# Fitting a helical minibinder to ribosomal protein uL23

A tyrosine stood out from a short helix of the target, large ribosomal subunit protein uL23, with a glutamate about one turn away on either side. The design set against this site was a helical minibinder of 91 residues.

Target sequence: MSDLNNPRDIIIAPVVSEKSYGLMEQGTYTFLVRPDSNKTQIKIAVEKIFGVKVSSVNTLNREGKTKRTRFGYGRRKSTKRAMVTLAAGSDPIDIFGGSAS

Starting binder: SWEALRLIEEILRLLASYREARESRRYAMRAMRDLRRAIRRGASRRRVRRAFSIAAWLLYDYIRKLEVYGEYRSARRLRRLLHRLYRVIMQ

Nothing was measured in a lab: a prediction model supplied every structure and judged each swap by scoring the interface.

The tyrosine was target Tyr21, flanked by Glu18 and Glu25. Beside it lay a largely nonpolar surface of Pro14, Val16, Met24 and Tyr29, and then a loop running from Pro92 to Gly97. Binder helix 2 faced the tyrosine, helix 3 crossed the middle of the site, and helix 4 met the loop. Each round began from the baseline, the best design up to that point.

## Around target Tyr21

Round 1 made two swaps, p.Arg30Lys/p.Leu58Gln. Binder Arg30, on helix 2, had formed a salt bridge with target Glu18 and leaned on Tyr21, while Leu58, on helix 3, had covered target Val16, Tyr21 and Met24. The variant scored below the baseline, and the model could not place it with confidence. Lysine's shorter reach or glutamine's polarity in a nonpolar patch may have been responsible, but the effects could not be separated.

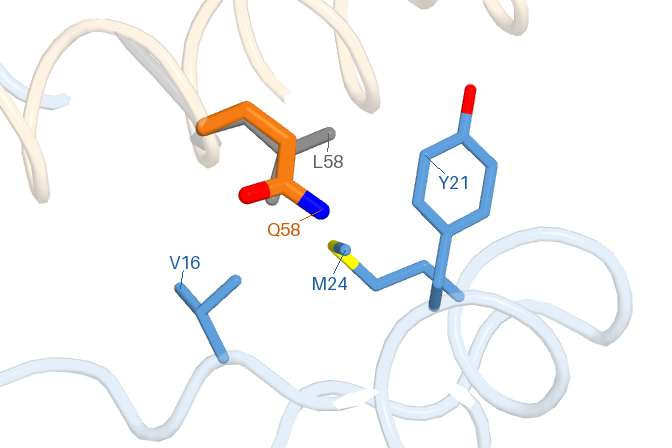
The p.Leu58Gln swap laid onto the earlier pose, with the old side chain gray, the new one orange, and target Val16, Tyr21 and Met24 blue. Dashes in these pictures mark polar contacts in a single prediction; the text goes by what most predictions agree on, which may be fewer bonds.

In round 2, p.Tyr27His replaced a helix 2 ring that had rested against target Val16, Ser17 and Tyr21. By the model, this design was less likely to bind. No reliable arrangement of the two chains emerged, perhaps because the smaller, more polar histidine could not cover the same surface.

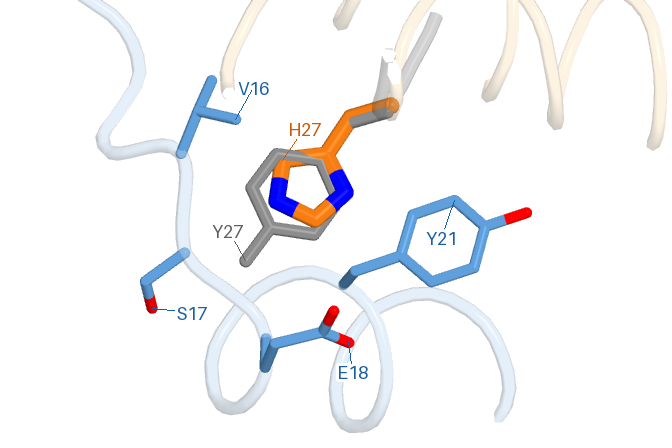
The p.Tyr27His swap beside target Val16, Ser17, Glu18 and Tyr21.

Round 3 tried p.Asp34Gly/p.Ile54His. Binder Asp34, on helix 2, had hydrogen-bonded to target Tyr21, and Ile54, on helix 3, had sat among target Tyr21, Met24 and Glu25. The result was expected to be a weaker binder, and its position on the target was uncertain. Glycine tends to loosen a helix and histidine is a poor mimic of isoleucine, so either swap could have done the damage.

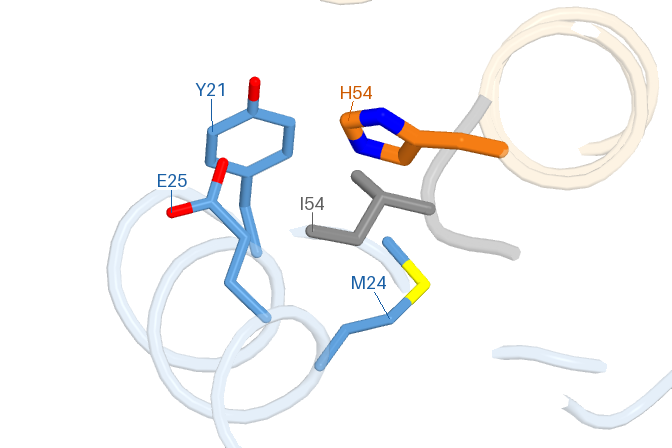
The p.Ile54His swap among target Tyr21, Met24 and Glu25.

## The flanks at target Phe96 and Glu25

Round 4 introduced p.His83Trp on helix 4, where the histidine had touched target Phe96. The design scored level with the baseline and was not kept. Tryptophan reached target Ala100 as well as Phe96. Binder Tyr27 and Tyr86 gained hydrogen bonds to the target's Glu18 backbone and Asp94, respectively, while binder Arg64 lost one to the backbone of target Ile12. The gains and loss may have offset one another.

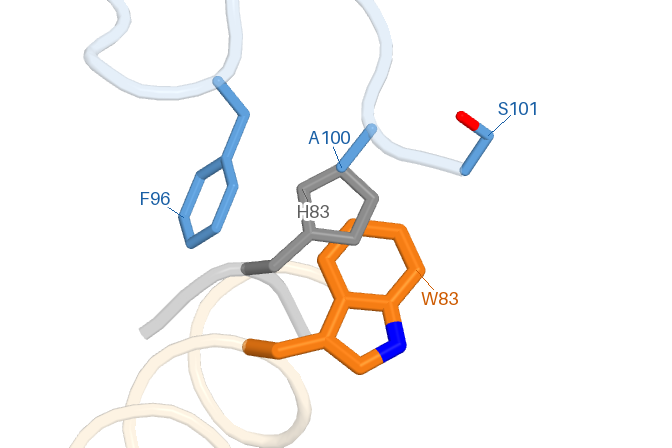
The p.His83Trp swap with target Phe96, Ala100 and Ser101.

Two side chains grew in round 5, p.Ala31Ile/p.Leu82Phe. Binder Ala31, on helix 2, had lain against target Tyr21, and Leu82, on helix 4, against target Ile95 and Phe96. The model rated the variant less likely to bind and found no convincing fit. Crowding at either position was a plausible cause.

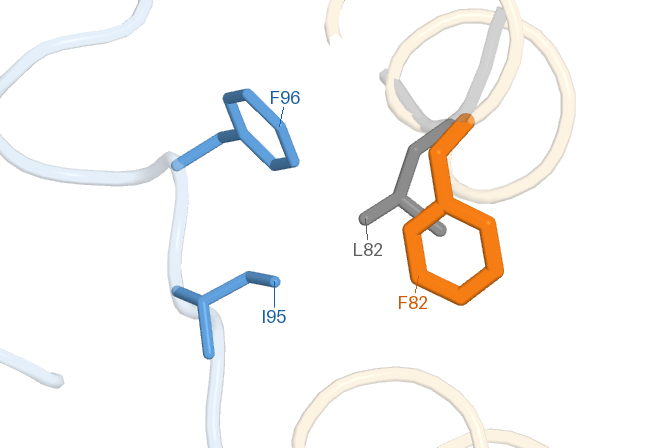
The p.Leu82Phe swap laid onto the earlier pose, near target Ile95 and Phe96.

Round 6 made p.Ala51Arg at a helix 3 position that had no consistent contact with the target. This design scored above the starting one and became the baseline. The arginine formed a salt bridge with target Glu25, and binder Tyr27 and Ser53 gained hydrogen bonds to the target backbone at Glu18 and Ile93. The likely benefit was that a long, positive side chain reached a negative charge beyond alanine's range.

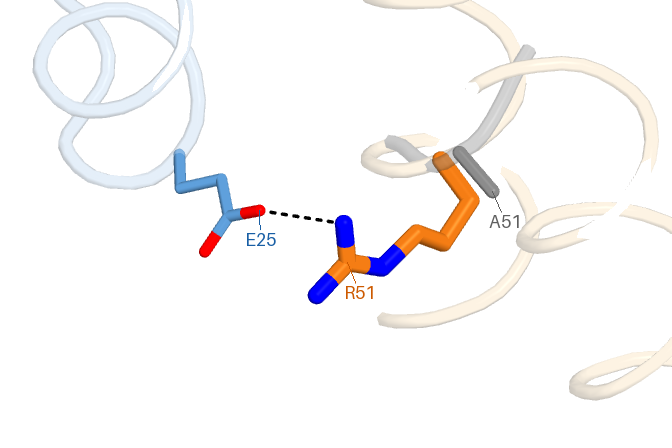
The p.Ala51Arg swap opposite target Glu25.

With p.Ile54Trp, round 7 returned to the binder isoleucine that lay against target Tyr21, Met24 and Glu25. A weaker binder was predicted. Tryptophan kept target Tyr21 and Met24 and traded Glu25 for Tyr29, but the binder shifted, and its Tyr27 lost contact with target Glu18 and Tyr21. The large ring probably needed more room than the site offered, displacing contacts on the neighboring helix.

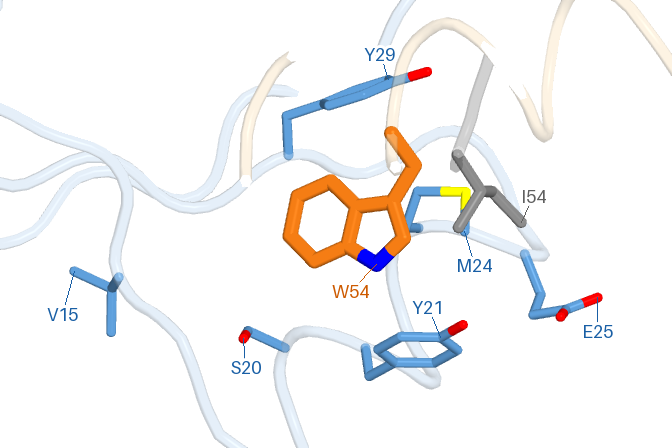
The p.Ile54Trp swap with target residues including Tyr21, Met24, Glu25 and Tyr29.

Round 8, p.His83Tyr/p.Tyr86Trp, changed two helix 4 rings that had both touched target Phe96. The predicted chance of binding hardly moved, and the baseline stayed. Both new rings still met Phe96, and Trp86 hydrogen-bonded to target Asp94. Binder Ala31 and Ala56 gained contacts, while Met90 left target Pro92. Larger rings apparently added little at this edge.

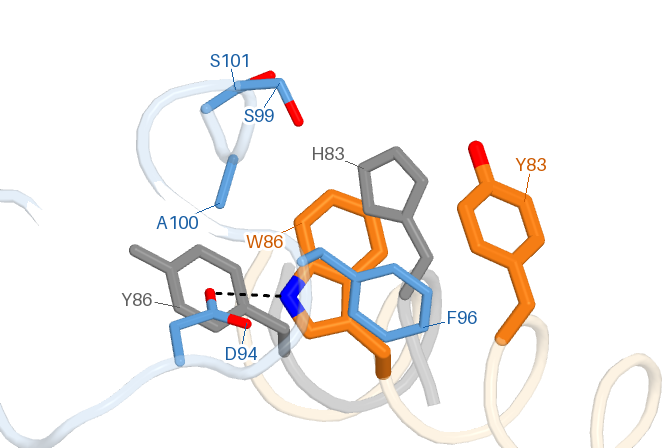
The p.His83Tyr/p.Tyr86Trp swaps near target Asp94, Phe96 and Ser99 to Ser101.

## Target Glu18 and the Phe96 loop

In round 9, p.Arg30Ile replaced the binder arginine that had paired with target Glu18 and lain along Tyr21. The variant scored far below the baseline and could not be placed reliably. Short, branched and uncharged, isoleucine presumably supplied neither the salt bridge nor the reach to the tyrosine.

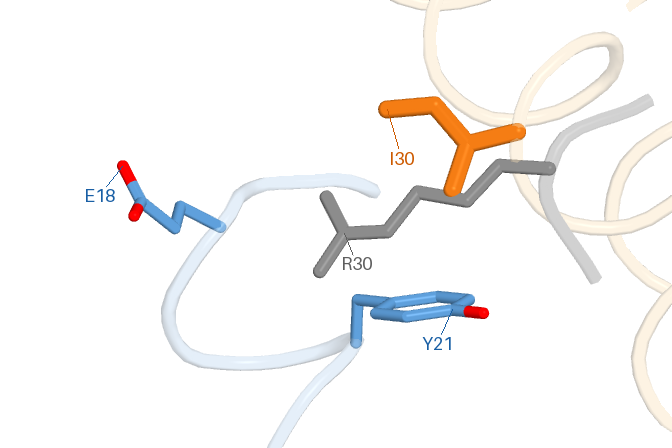
The p.Arg30Ile swap beside target Glu18 and Tyr21.

Round 10 tested p.His83Met, again at the binder histidine next to target Phe96. By the model, this design was more likely to bind, so Met83 joined Arg51 in the baseline. Methionine kept the Phe96 contact. Elsewhere, binder Arg26 gained a salt bridge with target Glu18, and binder Arg50 a hydrogen bond to the backbone of target Glu25. A flexible chain may have settled against Phe96 more easily than the rings had, though that did not explain the distant gains.

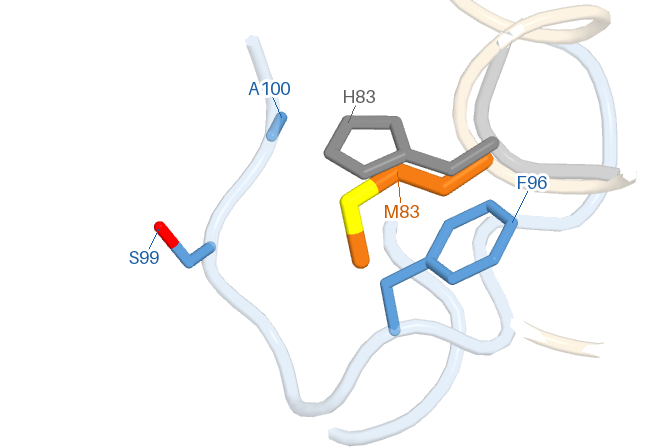
The p.His83Met swap with target Phe96, Ser99 and Ala100.

Round 11 exchanged that methionine, which touched only target Phe96, through p.Met83Lys. The two designs scored about alike, and methionine was retained. Lysine also lay against Phe96, although binder Arg50 lost its bond to the target backbone. Lysine's hydrocarbon stem can pack much as methionine does, which suggested that length and flexibility mattered more here than charge.

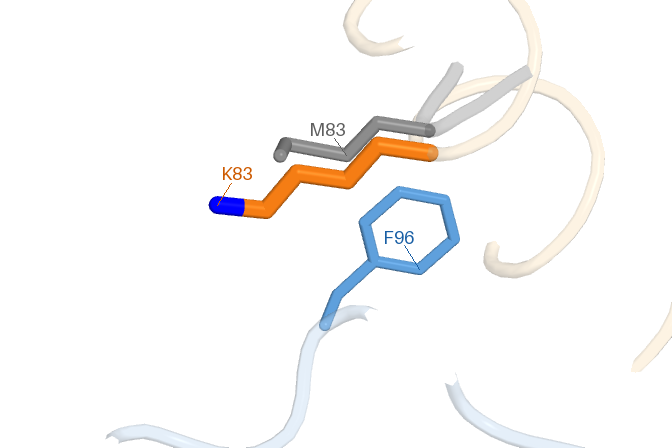
The p.Met83Lys swap next to target Phe96.

Round 12 combined p.Arg79Leu/p.Leu82Ile on helix 4. Both old residues had touched target Phe96, and Leu82 had also reached target Ile95. The pair was expected to weaken binding. Both replacements met Phe96, but Ile82 no longer reached Ile95. Helix 3 gained contacts with the target loop, while the losses included binder Tyr86 against Phe96 and the Arg26 salt bridge. The packing around the loop seemed to have rearranged unfavorably, through either swap or both.

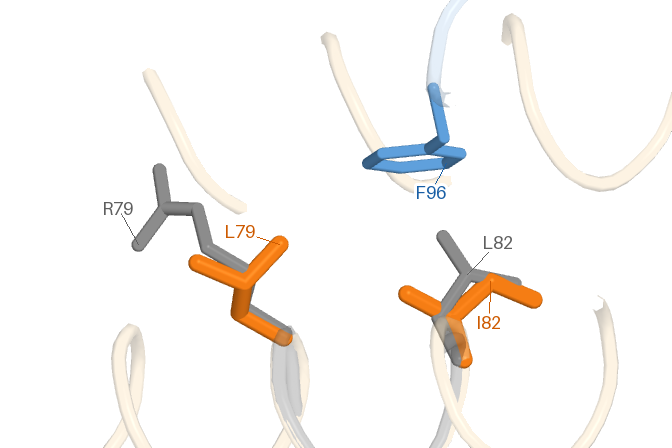
The p.Arg79Leu/p.Leu82Ile swaps around target Phe96, with the old binder laid onto the new pose.

The swap in round 13 was p.Tyr27Leu. By then, binder Tyr27 spanned target Val16, Ser17, Glu18 and Tyr21, and hydrogen-bonded to both the backbone and side chain of Glu18. Leucine scored below the baseline. It kept the first three neighbors but lost Tyr21 and both hydrogen bonds. Together with the histidine result, this suggested that the site favored tyrosine's combination of a broad ring and a hydroxyl at its tip.

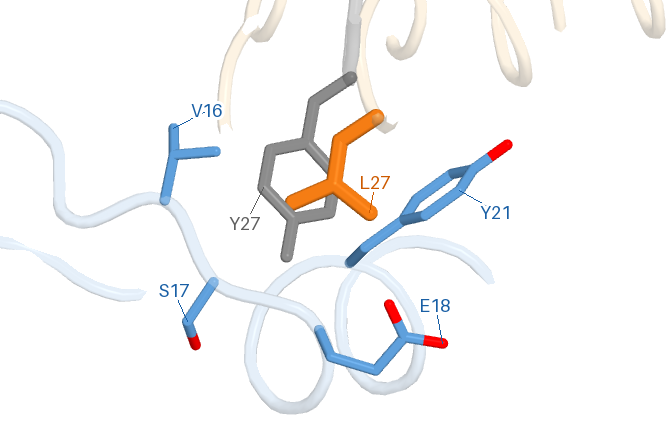
The p.Tyr27Leu swap against target Val16, Ser17, Glu18 and Tyr21.

Round 14 made p.Arg79Met alone, at the binder arginine that rested on target Phe96. The model judged it far less likely to bind. Methionine still touched Phe96, and binder Tyr86 gained a hydrogen bond to target Asp94, but binder Tyr60 and Asp61 left target Pro14, and Met90 left target Pro92. These contacts did not explain so large a drop. Arginine's charge or length may have mattered, which would also fit round 12.

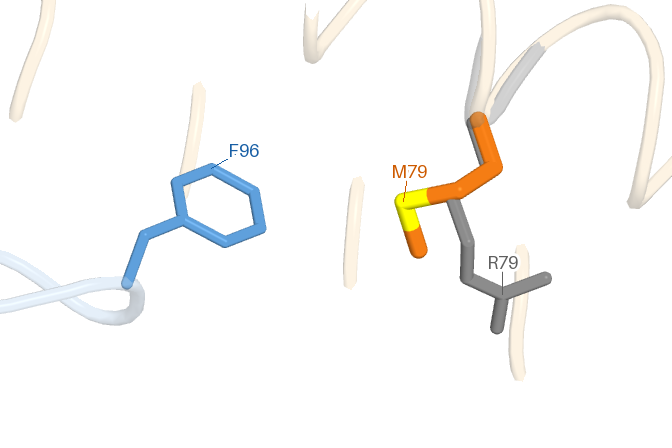
The p.Arg79Met swap by target Phe96, with the old binder laid onto the new pose.

## The central surface and its borders

Round 15 tried p.Leu58Ile, at the helix 3 leucine nestled among target Val16, Tyr21 and Met24. It was expected to give a weaker binder. Isoleucine touched the same residues, while binder Trp57 and Tyr86 gained contacts with the target loop, Arg26 lost its salt bridge and Met90 left target Pro92. Since the two side chains are isomers, the likely cause was shape: isoleucine branches closer to the backbone and suits a helix less well.

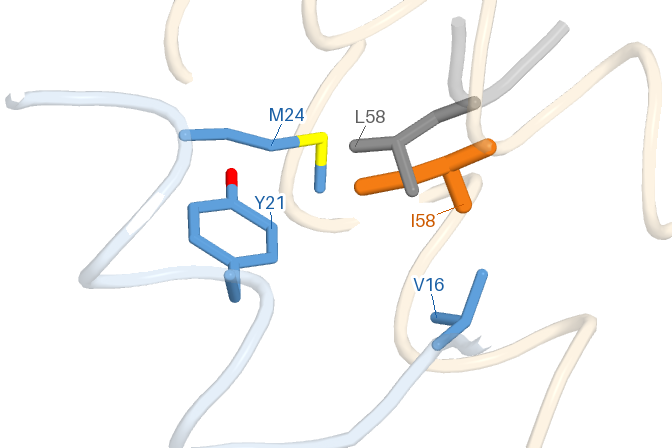
The p.Leu58Ile swap among target Val16, Tyr21 and Met24.

In round 16, p.Arg30Met put an unbranched, neutral chain in place of the binder arginine that engaged target Glu18 and Tyr21. Predicted binding was far weaker, and the model settled on no dependable complex. Methionine had much of arginine's length yet shared isoleucine's fate, pointing to the lost salt bridge as the probable reason.

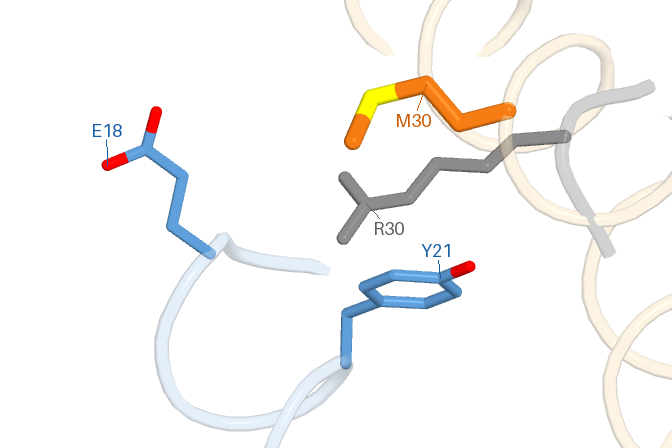
The p.Arg30Met swap beside target Glu18 and Tyr21.

Round 17 paired p.Ser53Thr/p.Arg87Pro. Binder Ser53, on helix 3, had touched target Pro92 and hydrogen-bonded to the Ile93 backbone, whereas Arg87, on helix 4, had made no lasting target contact. This variant scored far below the baseline. Threonine met target Tyr29 and Pro92 without the hydrogen bond, and proline made no steady contact. Binder Tyr86 lost target Phe96, although binder Arg49 gained a salt bridge with target Asp91. Proline may have distorted helix 4, but the threonine could also have contributed.

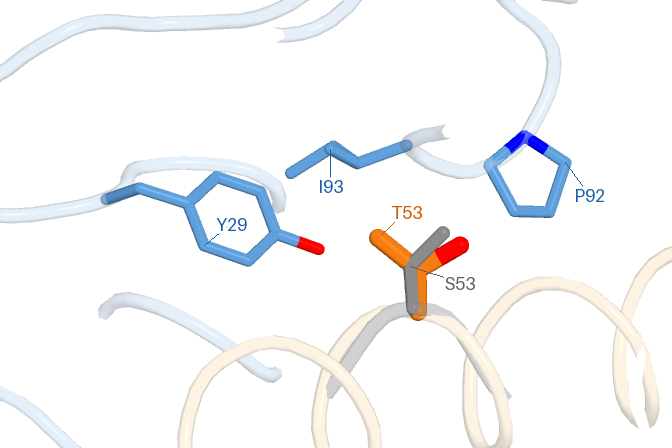
The p.Ser53Thr swap with target Tyr29, Pro92 and Ile93.

Round 18 replaced two helix 3 aromatics through p.Trp57Ile/p.Tyr60Met. Trp57 had touched target Pro14, Met24, Tyr29, Phe31, Phe50 and Ile93, and Tyr60 had touched target Pro14, Phe50 and Ile95. The variant was expected to be a stronger binder and became the baseline. Ile57 lay against target Pro14, Met24, Tyr29 and Ile95, and Met60 against target Ile95 and Phe96. Binder Ala56 also reached Ile95, and Tyr86 bonded to target Asp94, while binder Asp34, Asp61 and Met90 lost their links to target Tyr21, Pro14 and Pro92, respectively. Smaller side chains may have let the target loop settle against helix 3, although neither swap was tested alone.

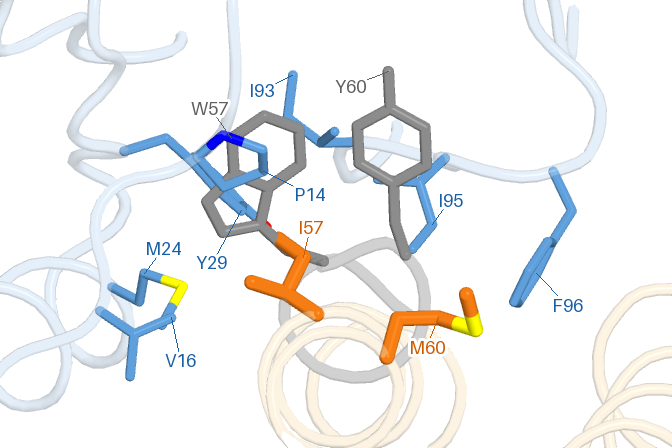
The p.Trp57Ile/p.Tyr60Met swaps with target Pro14, Val16, Met24, Tyr29, Ile93, Ile95 and Phe96.

## The whole interface

The best design carried p.Ala51Arg/p.Trp57Ile/p.Tyr60Met/p.His83Met. It scored far above the starting design, and its interface was predicted with confidence.

Final binder: SWEALRLIEEILRLLASYREARESRRYAMRAMRDLRRAIRRGASRRRVRRRFSIAAILLMDYIRKLEVYGEYRSARRLRRLLMRLYRVIMQ

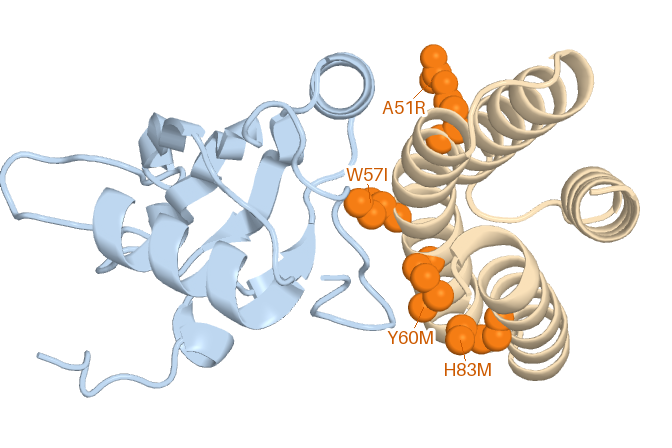
The final complex, with the target pale blue, the binder pale orange, and side chains that differ from the start as orange spheres.

The predictions favored positive charge on both sides of target Tyr21, with binder Arg30 facing target Glu18 and binder Arg51 facing target Glu25. Around the tyrosine itself, they preferred the ring and hydroxyl of binder Tyr27 and the aliphatic shapes of Ile54 and Leu58. Toward the target loop, they favored the nonpolar binder pair Ile57 and Met60, arginine at 79, and a long, flexible chain such as methionine or lysine at 83. Binder Ser53 and Tyr86 supplied modelled hydrogen bonds to that loop.

The clearest swaps to avoid, by the model, were neutral replacements for binder Arg30 or Arg79, smaller residues at 27, a bulky ring at 54 and altered branching at 58. Glycine or proline within the helices, and extra bulk at binder positions 31 and 82, were also suspect, though each was tried only alongside another swap.